# Questions at the interface: a nanobody on an OmpR/PhoB-type domain

## The target and its site

What is the target? It is an OmpR/PhoB-type domain-containing protein from an Erysipelotrichaceae bacterium, and the chain shown may be one domain of it. Domains of this family typically bind DNA in bacterial response regulators.

Target sequence: MEINMKLHLNKETRTVTSNGKSSRLTPIEYDILSYLMKHEDEVKSPEEIYQNVWKDDPFDCHLVISVHMRHIREKIEINPSRPQLIRVLRGKGYRFRESE

Where does the binder sit? The site is built mostly from helix residues: P27, I28, D31, Y50, V53, W54, H62, L63, V64, S66, V67, H68, R70 and H71. A loop adds P58, F59 and D60. It therefore mixes greasy patches with acidic, basic and aromatic side chains.

What is the binder? It is a nanobody, a single antibody domain that reaches its target mainly through three loops, CDR1, CDR2 and CDR3. Both chains are numbered sequentially from their first residue.

Starting binder sequence: QVQLVETGGGSVQAGDSLTLSCAASERDLSNTIMGWYRQVPGKEREPVAALLVDSGGTNYADSVEGRFTISRDNAKNTMYLRMSSLKPEDTAVYYCAAYHVLMRTRRYAYWGQGTQVTVSS

Computed backbone of the complex, before any changes:
Amino acid sequence: MEINMKLHLNKETRTVTSNGKSSRLTPIEYDILSYLMKHEDEVKSPEEIYQNVWKDDPFDCHLVISVHMRHIREKIEINPSRPQLIRVLRGKGYRFRESE
Amino acid sequence: QVQLVETGGGSVQAGDSLTLSCAASERDLSNTIMGWYRQVPGKEREPVAALLVDSGGTNYADSVEGRFTISRDNAKNTMYLRMSSLKPEDTAVYYCAAYHVLMRTRRYAYWGQGTQVTVSS
Repeated sequence: MEINMKLHLNKETRTVTSNGKSSRLTPIEYDILSYLMKHEDEVKSPEEIYQNVWKDDPFDCHLVISVHMRHIREKIEINPSRPQLIRVLRGKGYRFRESE
Repeated sequence: QVQLVETGGGSVQAGDSLTLSCAASERDLSNTIMGWYRQVPGKEREPVAALLVDSGGTNYADSVEGRFTISRDNAKNTMYLRMSSLKPEDTAVYYCAAYHVLMRTRRYAYWGQGTQVTVSS
């Protein structure tokens, strides 16, 4: 049976609900996740994500984004080491998709 | 506070190699990016290389890729920049830097005092 559980993002509390579990997001985590959810199915490079959140384009964008992405996955994925919602497309970036 | 101390600068000839070291005072550098920057008088400080402590992931400026290698020895809490095939254009003051990725309001960097590298043709 396919389970179609949607993430719910509460802007006022910066809380994400996933698979019946609620977690508080840091302001940066919220901004990254909301950006990816707004652009569901689009691949976003670390540089695009960074520029959206910080309005800057630093040398080490992919390193910074990888840390925040790990923490987001710990909060929204059933198994963070086998992510289903936020996947990496090698050499391209990150994609959010809920339809799994 | 993180204190960073660079060593290993000096004068060399074009084509030579040189290794810079950066000792860090802070033991727990999780979620920390460490890096090397360089500055020529009258110009802005520019990035050279960066390393994410947690994963060992790296990035390099285009001008040094293939010639420079950033690495870290966790046991010694020391970061290195191995510079090969040095060119006169690599002449600069080199700075070690560190910052915590999870800073919420702004990104802050801790900087060493710098070490001079001079490459003669």

How is anything here known? Nothing was tested in the laboratory: the structures, and every effect on binding, are a model's computed predictions. Each mutant is compared with the reference, the best design so far.

## CDR1 and the D60, L63 and V64 surface

Binder residue M34 is in CDR1 but has no lasting contact with the target. Is M to L at position 34 harmful or helpful?

Prediction: Helpful, apparently, by a clear margin. L34 doesn't touch the target either, and binder Y99 even loses a hydrogen bond to target D60. The contacts don't explain the gain. L34 joins the reference.

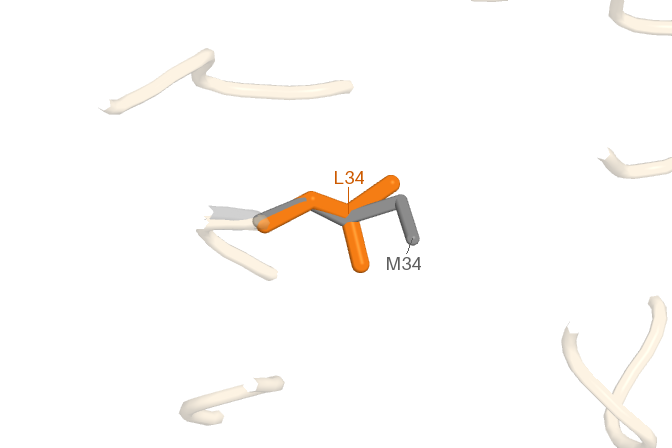
Close-up of M to L at position 34, old side chain gray and new one orange; target residues would be blue, but none is close enough to be drawn. Only one of the repeated predictions is pictured each time, with dashes for its possible hydrogen bonds; the text follows the consensus of the predictions, so the two can differ.

In CDR1, N31 grazes target V67, R70 and H71, while I33 lies against D60, L63 and V64. Assuming a mutant with N to G at position 31 and I to V at position 33 were built, would it beat the reference at binding the target?

Prediction: Probably not; it would fall far short. G31 touches nothing lasting, and V33 only brushes D60 and V64. Y99 regains its bond to D60 and rests on V64, but N59 no longer lies against F59. Lost side-chain bulk may be the reason, though the pair can't show which mutation matters more. The reference stays.

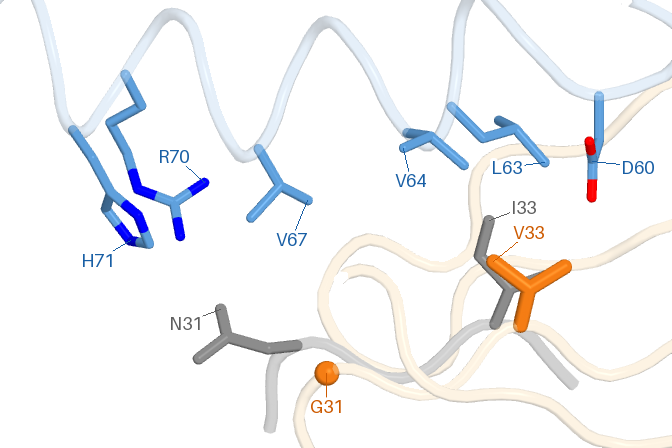
Close-up of N to G at position 31 and I to V at position 33, with target D60, L63, V64, V67, R70 and H71.

I33 still covers D60, L63 and V64 in the reference. Tell me whether I to V at position 33, made alone, affects how the binder binds the target.

Prediction: It seems to: binding weakens greatly. V33 keeps only light touches on D60 and L63, even though Y99 picks up a hydrogen bond to D60 and contact with D60 and V64. Valine is smaller than isoleucine, so it probably fills this greasy spot less well. The reference keeps I33.

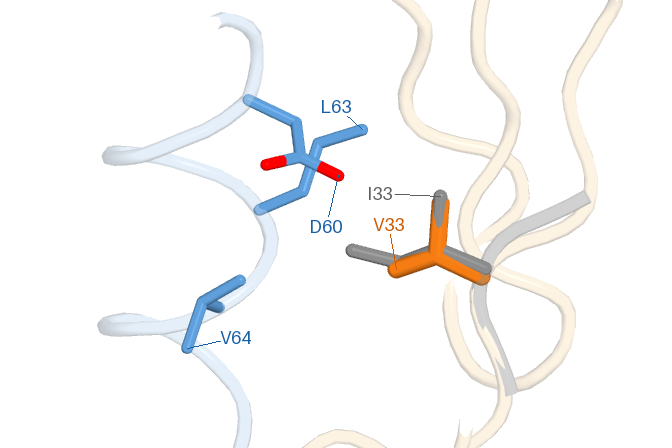
Close-up of I to V at position 33, with target D60, L63 and V64.

A50 in CDR2 sits against target F59. R104 in CDR3 does more: it lies on I28, pairs its charge with D31, and bonds to the backbone of V53, while its own backbone bonds to W54. Imagine a version of this binder that differs from the reference only by A to M at position 50 and R to V at position 104. How would its affinity for the target compare?

Prediction: Much lower affinity than the reference. M50 reaches F59 and D60, but V104 keeps only the backbone bond to W54, and I33 loses V64. Valine has no charge to offer D31, a likely part of the loss, though the two mutations aren't separated. Neither is kept.

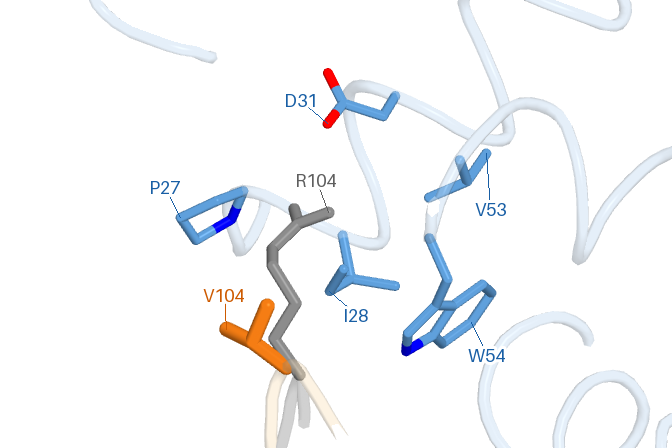
Close-up of R to V at position 104, with target P27, I28, D31, V53 and W54.

Back in CDR1, I33 rests on D60, L63 and V64. Is binding gained or reduced with I to M at position 33?

Prediction: Reduced. M33 still lies against D60 and L63 but not V64, while Y99 regains a hydrogen bond to D60. Methionine is greasy but longer and unbranched, so it may fit less snugly. The reference is unchanged.

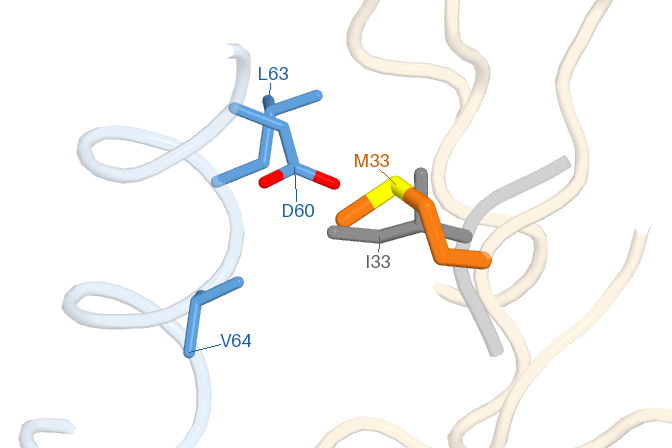
Close-up of I to M at position 33, with target D60, L63 and V64.

I33 has the same three partners, and V101 in CDR3 sits on V64 and V67 while its backbone bonds to H68. Suppose someone swapped in I to L at position 33 and V to W at position 101. Would that be an upgrade for binding?

Prediction: No, a considerable downgrade. The model doesn't settle on a placement that can be trusted, so no new contacts can be read. Tryptophan is much bulkier than valine and may not fit, but the leucine could equally share the blame. Both mutations are dropped.

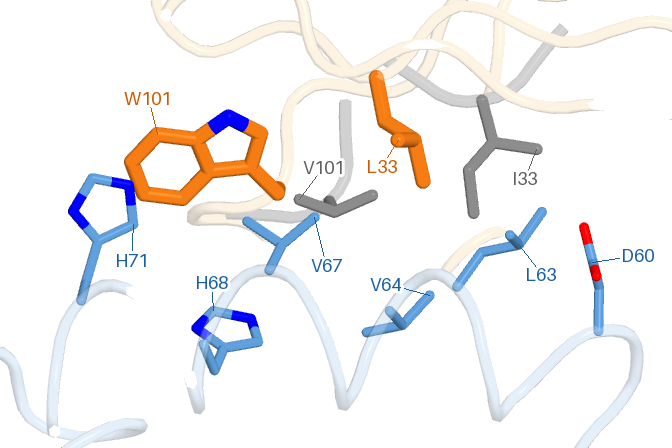
Close-up of I to L at position 33 and V to W at position 101, with target D60, L63, V64, V67, H68 and H71.

## CDR2 and CDR3 around F59, D60 and L63

G57 in CDR2 just grazes target L63, and H100 in CDR3 has no lasting partner. Is the pair G to S at position 57 and H to N at position 100 harmful or helpful?

Prediction: Helpful, apparently, and clearly so. S57 makes the same light touch on L63, and N100 still contacts nothing steadily. The contacts give no reason, and the mutations can't be credited separately. Both enter the reference.

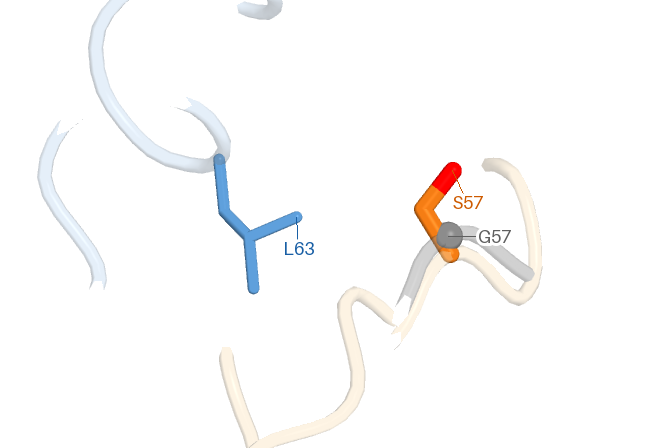
Close-up of G to S at position 57, with target L63.

L52 in CDR2 presses on target L63 and V67, while L102 in CDR3 skims I28, V67, H68 and H71. Assuming a mutant with L to G at position 52 and L to I at position 102 were built, would it beat the reference at binding the target?

Prediction: Probably not; it would fall far short. No reliable placement emerges, so the new contacts are unknown. Glycine has no side chain to cover the greasy L63 and V67, which is a plausible cause, but the partner mutation clouds it. The reference stands.

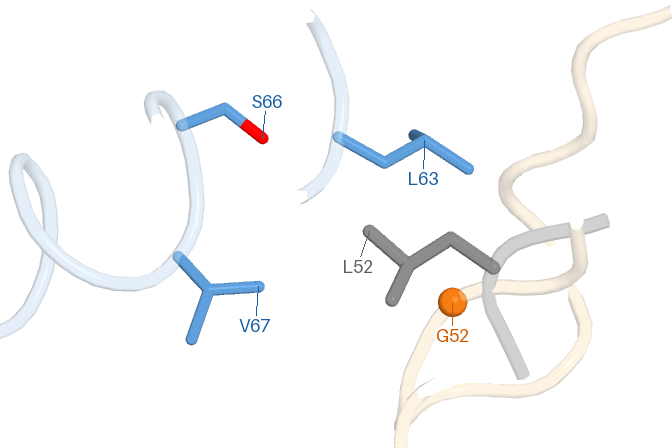
Close-up of L to G at position 52, with target L63, S66 and V67.

In CDR3, Y99 skims target Y50, W54 and V64. R106 hydrogen-bonds to Y50, rests on P58 and pairs its charge with D60. Tell me whether Y to L at position 99 together with R to L at position 106 affects how the binder binds the target.

Prediction: It seems to: binding weakens greatly. L106 lies on Y50, W54 and V64, and L99 just touches V64. Binder Y37 gains F59, but N59 loses both its contact with F59 and its bond to that residue's backbone. Leucine can't replace arginine's charge beside D60, which probably contributes. Neither mutation is carried forward.

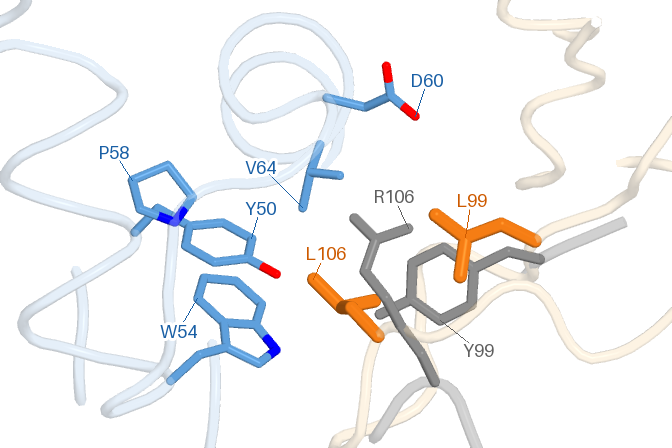
Close-up of Y to L at position 99 and R to L at position 106, with target Y50, W54, P58, D60 and V64.

N59 in CDR2 lies against target F59 and H62, and its side chain hydrogen-bonds to the backbone of F59. Imagine a version of this binder that differs from the reference only by N to Y at position 59. How would its affinity for the target compare?

Prediction: Lower affinity than the reference. Y59 still rests on F59 and H62, but the hydrogen bond is gone. More aromatic surface apparently doesn't make up for losing that polar contact. N59 stays.

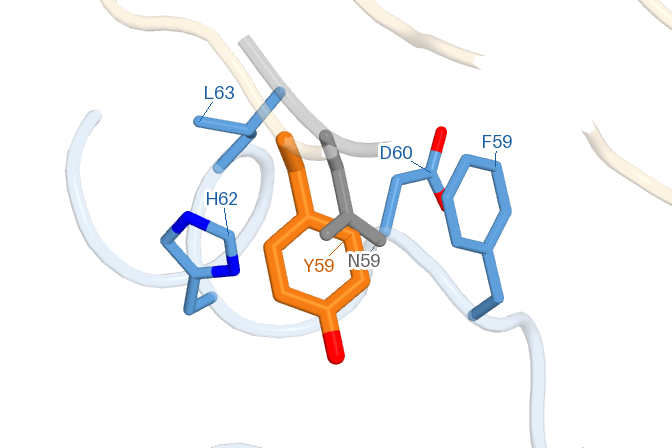
Close-up of N to Y at position 59, with target F59, D60, H62 and L63.

Y99 and R106 have the contacts described above, with R106 joining Y50, P58 and D60. Is binding gained or reduced with Y to A at position 99 and R to N at position 106?

Prediction: Reduced. Neither A99 nor N106 keeps a lasting contact, though binder Y108 gains a hydrogen bond to D60. Asparagine is shorter and uncharged, so the lost charge pairing may matter; the contribution of position 99 can't be separated. The reference holds.

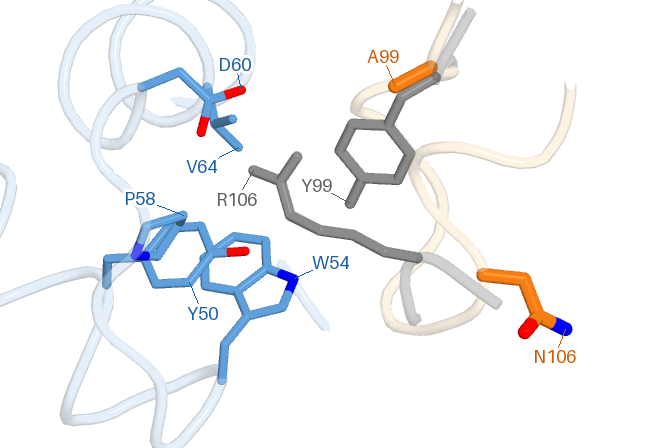
Close-up of Y to A at position 99 and R to N at position 106, with target Y50, W54, P58, D60 and V64.

S57 grazes target L63, and N59 rests on F59 and H62 while bonding to the F59 backbone. Suppose someone swapped in S to G at position 57 and N to F at position 59. Would that be an upgrade for binding?

Prediction: No, a steep downgrade. G57 still grazes L63, and F59 of the binder still covers the target's F59 and H62, but the hydrogen bond disappears. A phenylalanine side chain can't form one, a likely factor, though position 57 changed too. The reference keeps S57 and N59.

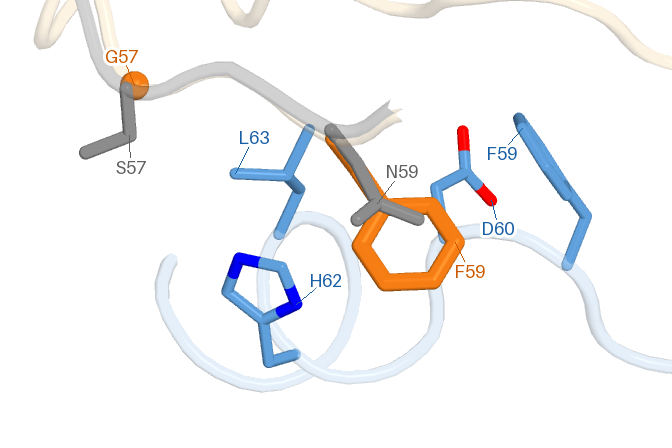
Close-up of S to G at position 57 and N to F at position 59, with target F59, D60, H62 and L63.

## The R70 and H71 edge, the greasy centre and the CDR3 arginines

N31 now brushes target V67 and H71. Is N to D at position 31 harmful or helpful?

Prediction: Neither, apparently. D31 of the binder rests on V67, pairs its charge with R70 and hydrogen-bonds to H71, while R104 loses its contact with I28. That loss may offset the new contacts, but they don't fully explain the tie. The reference keeps N31.

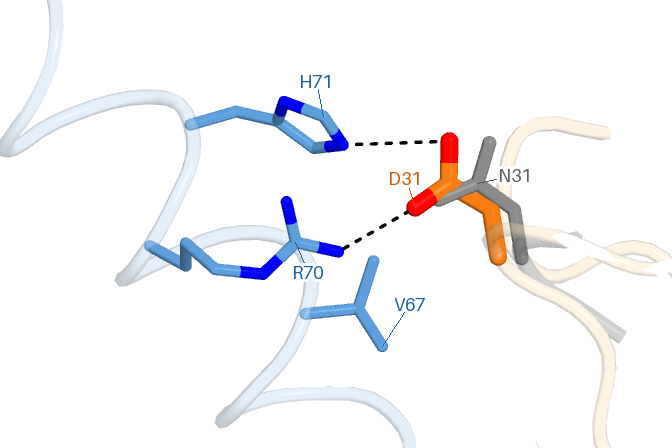
Close-up of N to D at position 31, with target V67, R70 and H71.

L52 presses on target L63 and V67. Assuming a mutant with L to W at position 52 were built, would it beat the reference at binding the target?

Prediction: Probably not; it would fall far short. Again, the model offers no placement to rely on, so the contacts can't explain the drop. Tryptophan's greater bulk may be too much for this spot. L52 remains.

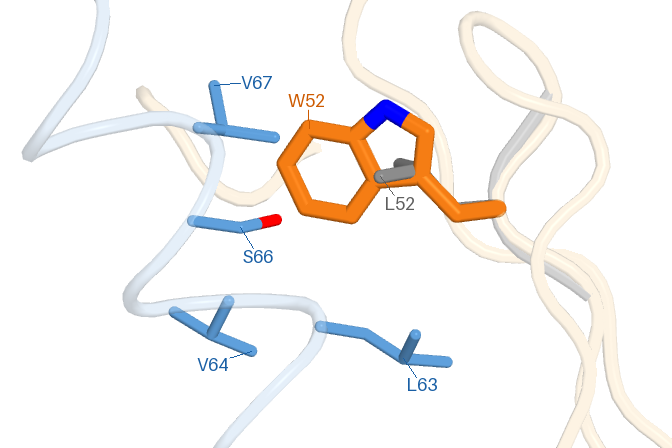
Close-up of L to W at position 52, the mutant laid onto the earlier design's pose, with target L63, V64, S66 and V67.

L52 covers L63 and V67, and R106 reaches Y50, P58 and D60. Tell me whether L to H at position 52 with R to S at position 106 affects how the binder binds the target.

Prediction: It seems to: binding weakens greatly. The whole pose shifts. H52 still lies on L63 and V67, but S106 only grazes D56. Y99 gains V64 and the backbone of M103 bonds to W54, yet P47 and A50 leave F59 and N59 loses its bond there. Serine can't restore arginine's charge pairing, one possible cause among several. Both mutations are dropped.

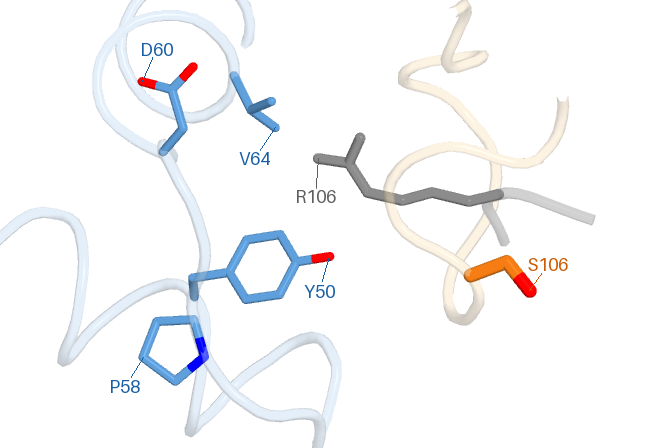
Close-up of R to S at position 106, with target Y50, P58, D60 and V64.

N31 lightly touches target V67 and H71. Imagine a version of this binder that differs from the reference only by N to S at position 31. How would its affinity for the target compare?

Prediction: Lower affinity than the reference. S31 retains only a light touch on V67. Serine is smaller than asparagine, which may explain the lost reach to H71. N31 stays.

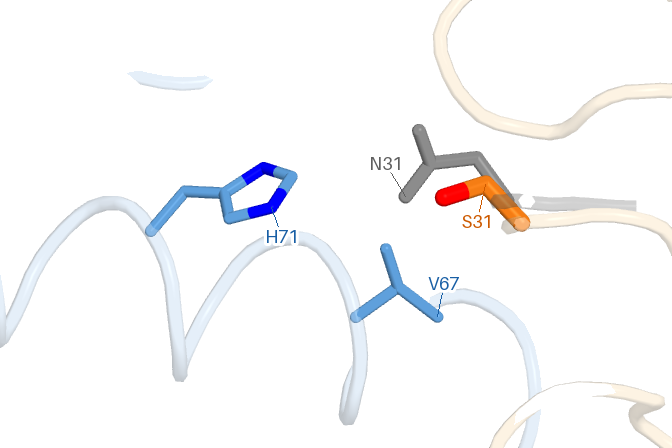
Close-up of N to S at position 31, with target V67 and H71.

M103 in CDR3 grazes target I28 and W54, and T105 has no lasting contact. Is binding gained or reduced with M to H at position 103 and T to S at position 105?

Prediction: Gained, clearly. H103 grazes only I28, and S105 touches nothing steadily, but the neighbouring R104 now rests on W54. That contact may help, though neither mutation can be credited alone. Both enter the reference.

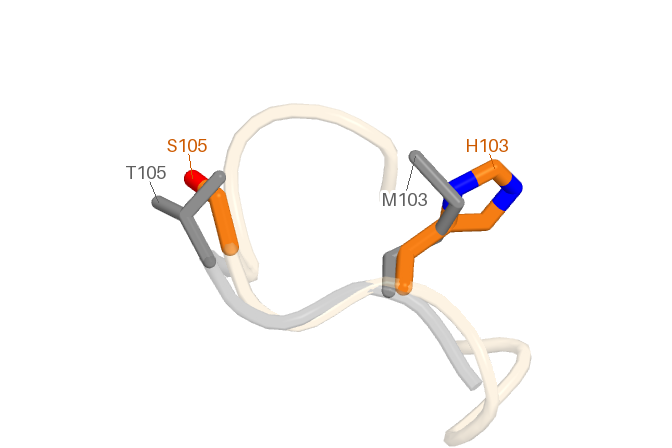
Close-up of M to H at position 103 and T to S at position 105, with no target residue close enough to be drawn.

L102 skims target I28, H68 and H71, while R106 in the updated reference rests on P58 and pairs with D60. Suppose someone swapped in L to S at position 102 and R to Y at position 106. Would that be an upgrade for binding?

Prediction: No, a severe downgrade. S102 still skims I28 and H68 but not H71, and Y106 only brushes Y50 and D56. Tyrosine lacks the positive charge that pairs with D60, a probable part of the loss, though position 102 may add to it. The reference is retained.

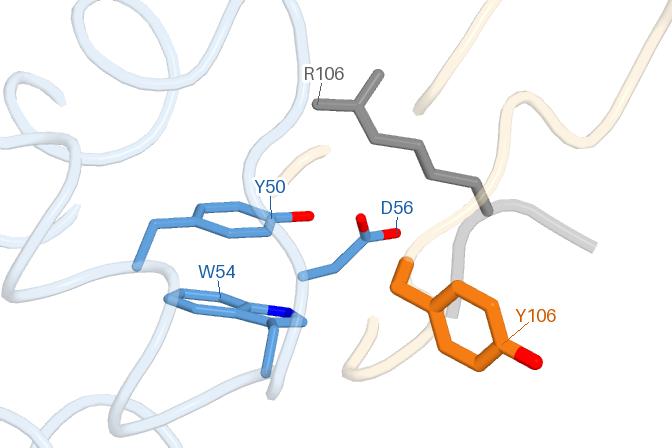
Close-up of R to Y at position 106, the old binder laid onto the new pose, with target Y50, W54 and D56.

N59 rests on target F59 and H62 and bonds to the F59 backbone; R106 meets P58 and D60. Is the pair N to D at position 59 and R to T at position 106 harmful or helpful?

Prediction: Harmful, apparently, and strongly so. D59 keeps F59 and H62 and hydrogen-bonds to H62, but loses the bond to the F59 backbone. T106 has no lasting contact, I33 leaves D60, and R104 leaves W54. Losing arginine's charge near D60 may contribute, but the two mutations can't be told apart. Neither is kept.

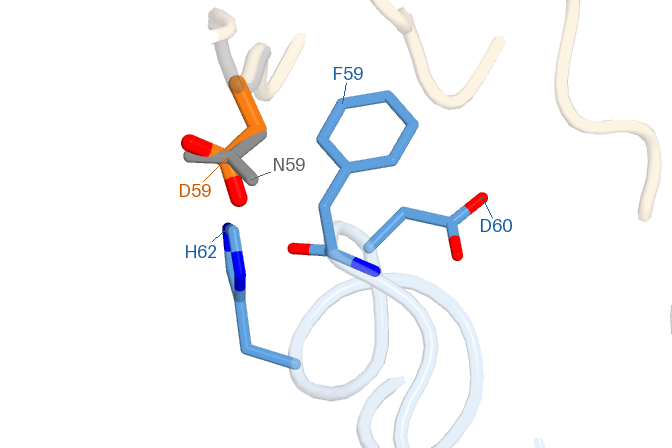
Close-up of N to D at position 59, with target F59, D60 and H62.

## The whole interface

Which design is the overall best? It is the reference carrying L34, S57, N100, H103 and S105, and it is predicted to bind far better than the starting binder.

Final binder sequence: QVQLVETGGGSVQAGDSLTLSCAASERDLSNTILGWYRQVPGKEREPVAALLVDSGSTNYADSVEGRFTISRDNAKNTMYLRMSSLKPEDTAVYYCAAYNVLHRSRRYAYWGQGTQVTVSS

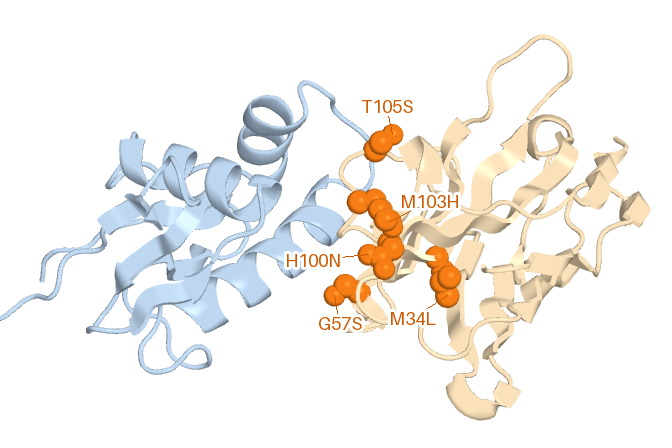
The whole final complex, target pale blue and binder pale orange, with the side chains that differ from the start as orange spheres.

## What this target wants from a binder

Which positions carry the interface? For the greasy surface of L63, V64 and V67, the predictions favor isoleucine at 33 and leucine at 52. At 33, valine and methionine are each predicted to weaken binding on their own. At 52, tryptophan alone does so too; glycine and histidine also fare badly, but alongside other mutations. V101 shares this surface, and its one replacement, tryptophan, was also tried in a pair.

What suits the polar rim? Beside F59 and H62, the predictions favor asparagine at 59, with its hydrogen bond to the F59 backbone. Tyrosine alone loses that bond and is predicted to be worse. Near R70 and H71, asparagine or aspartate at 31 looks about equal, while serine looks weaker. D54 also pairs with R70, but was never varied.

What suits the acidic spots? Arginine at 104 meets D31, and arginine at 106 meets D60. Every replacement tried at either position is predicted to be worse, but always with a second mutation, so keeping both is a sensible inference rather than an isolated result.

What should be avoided? The predictions disfavor trimming or reshaping I33, putting tryptophan at 52, and trading N59's hydrogen bond for aromatic surface. They also show that mutations with little or no direct contact, such as M to L at position 34, can be predicted to help for reasons the contacts don't reveal.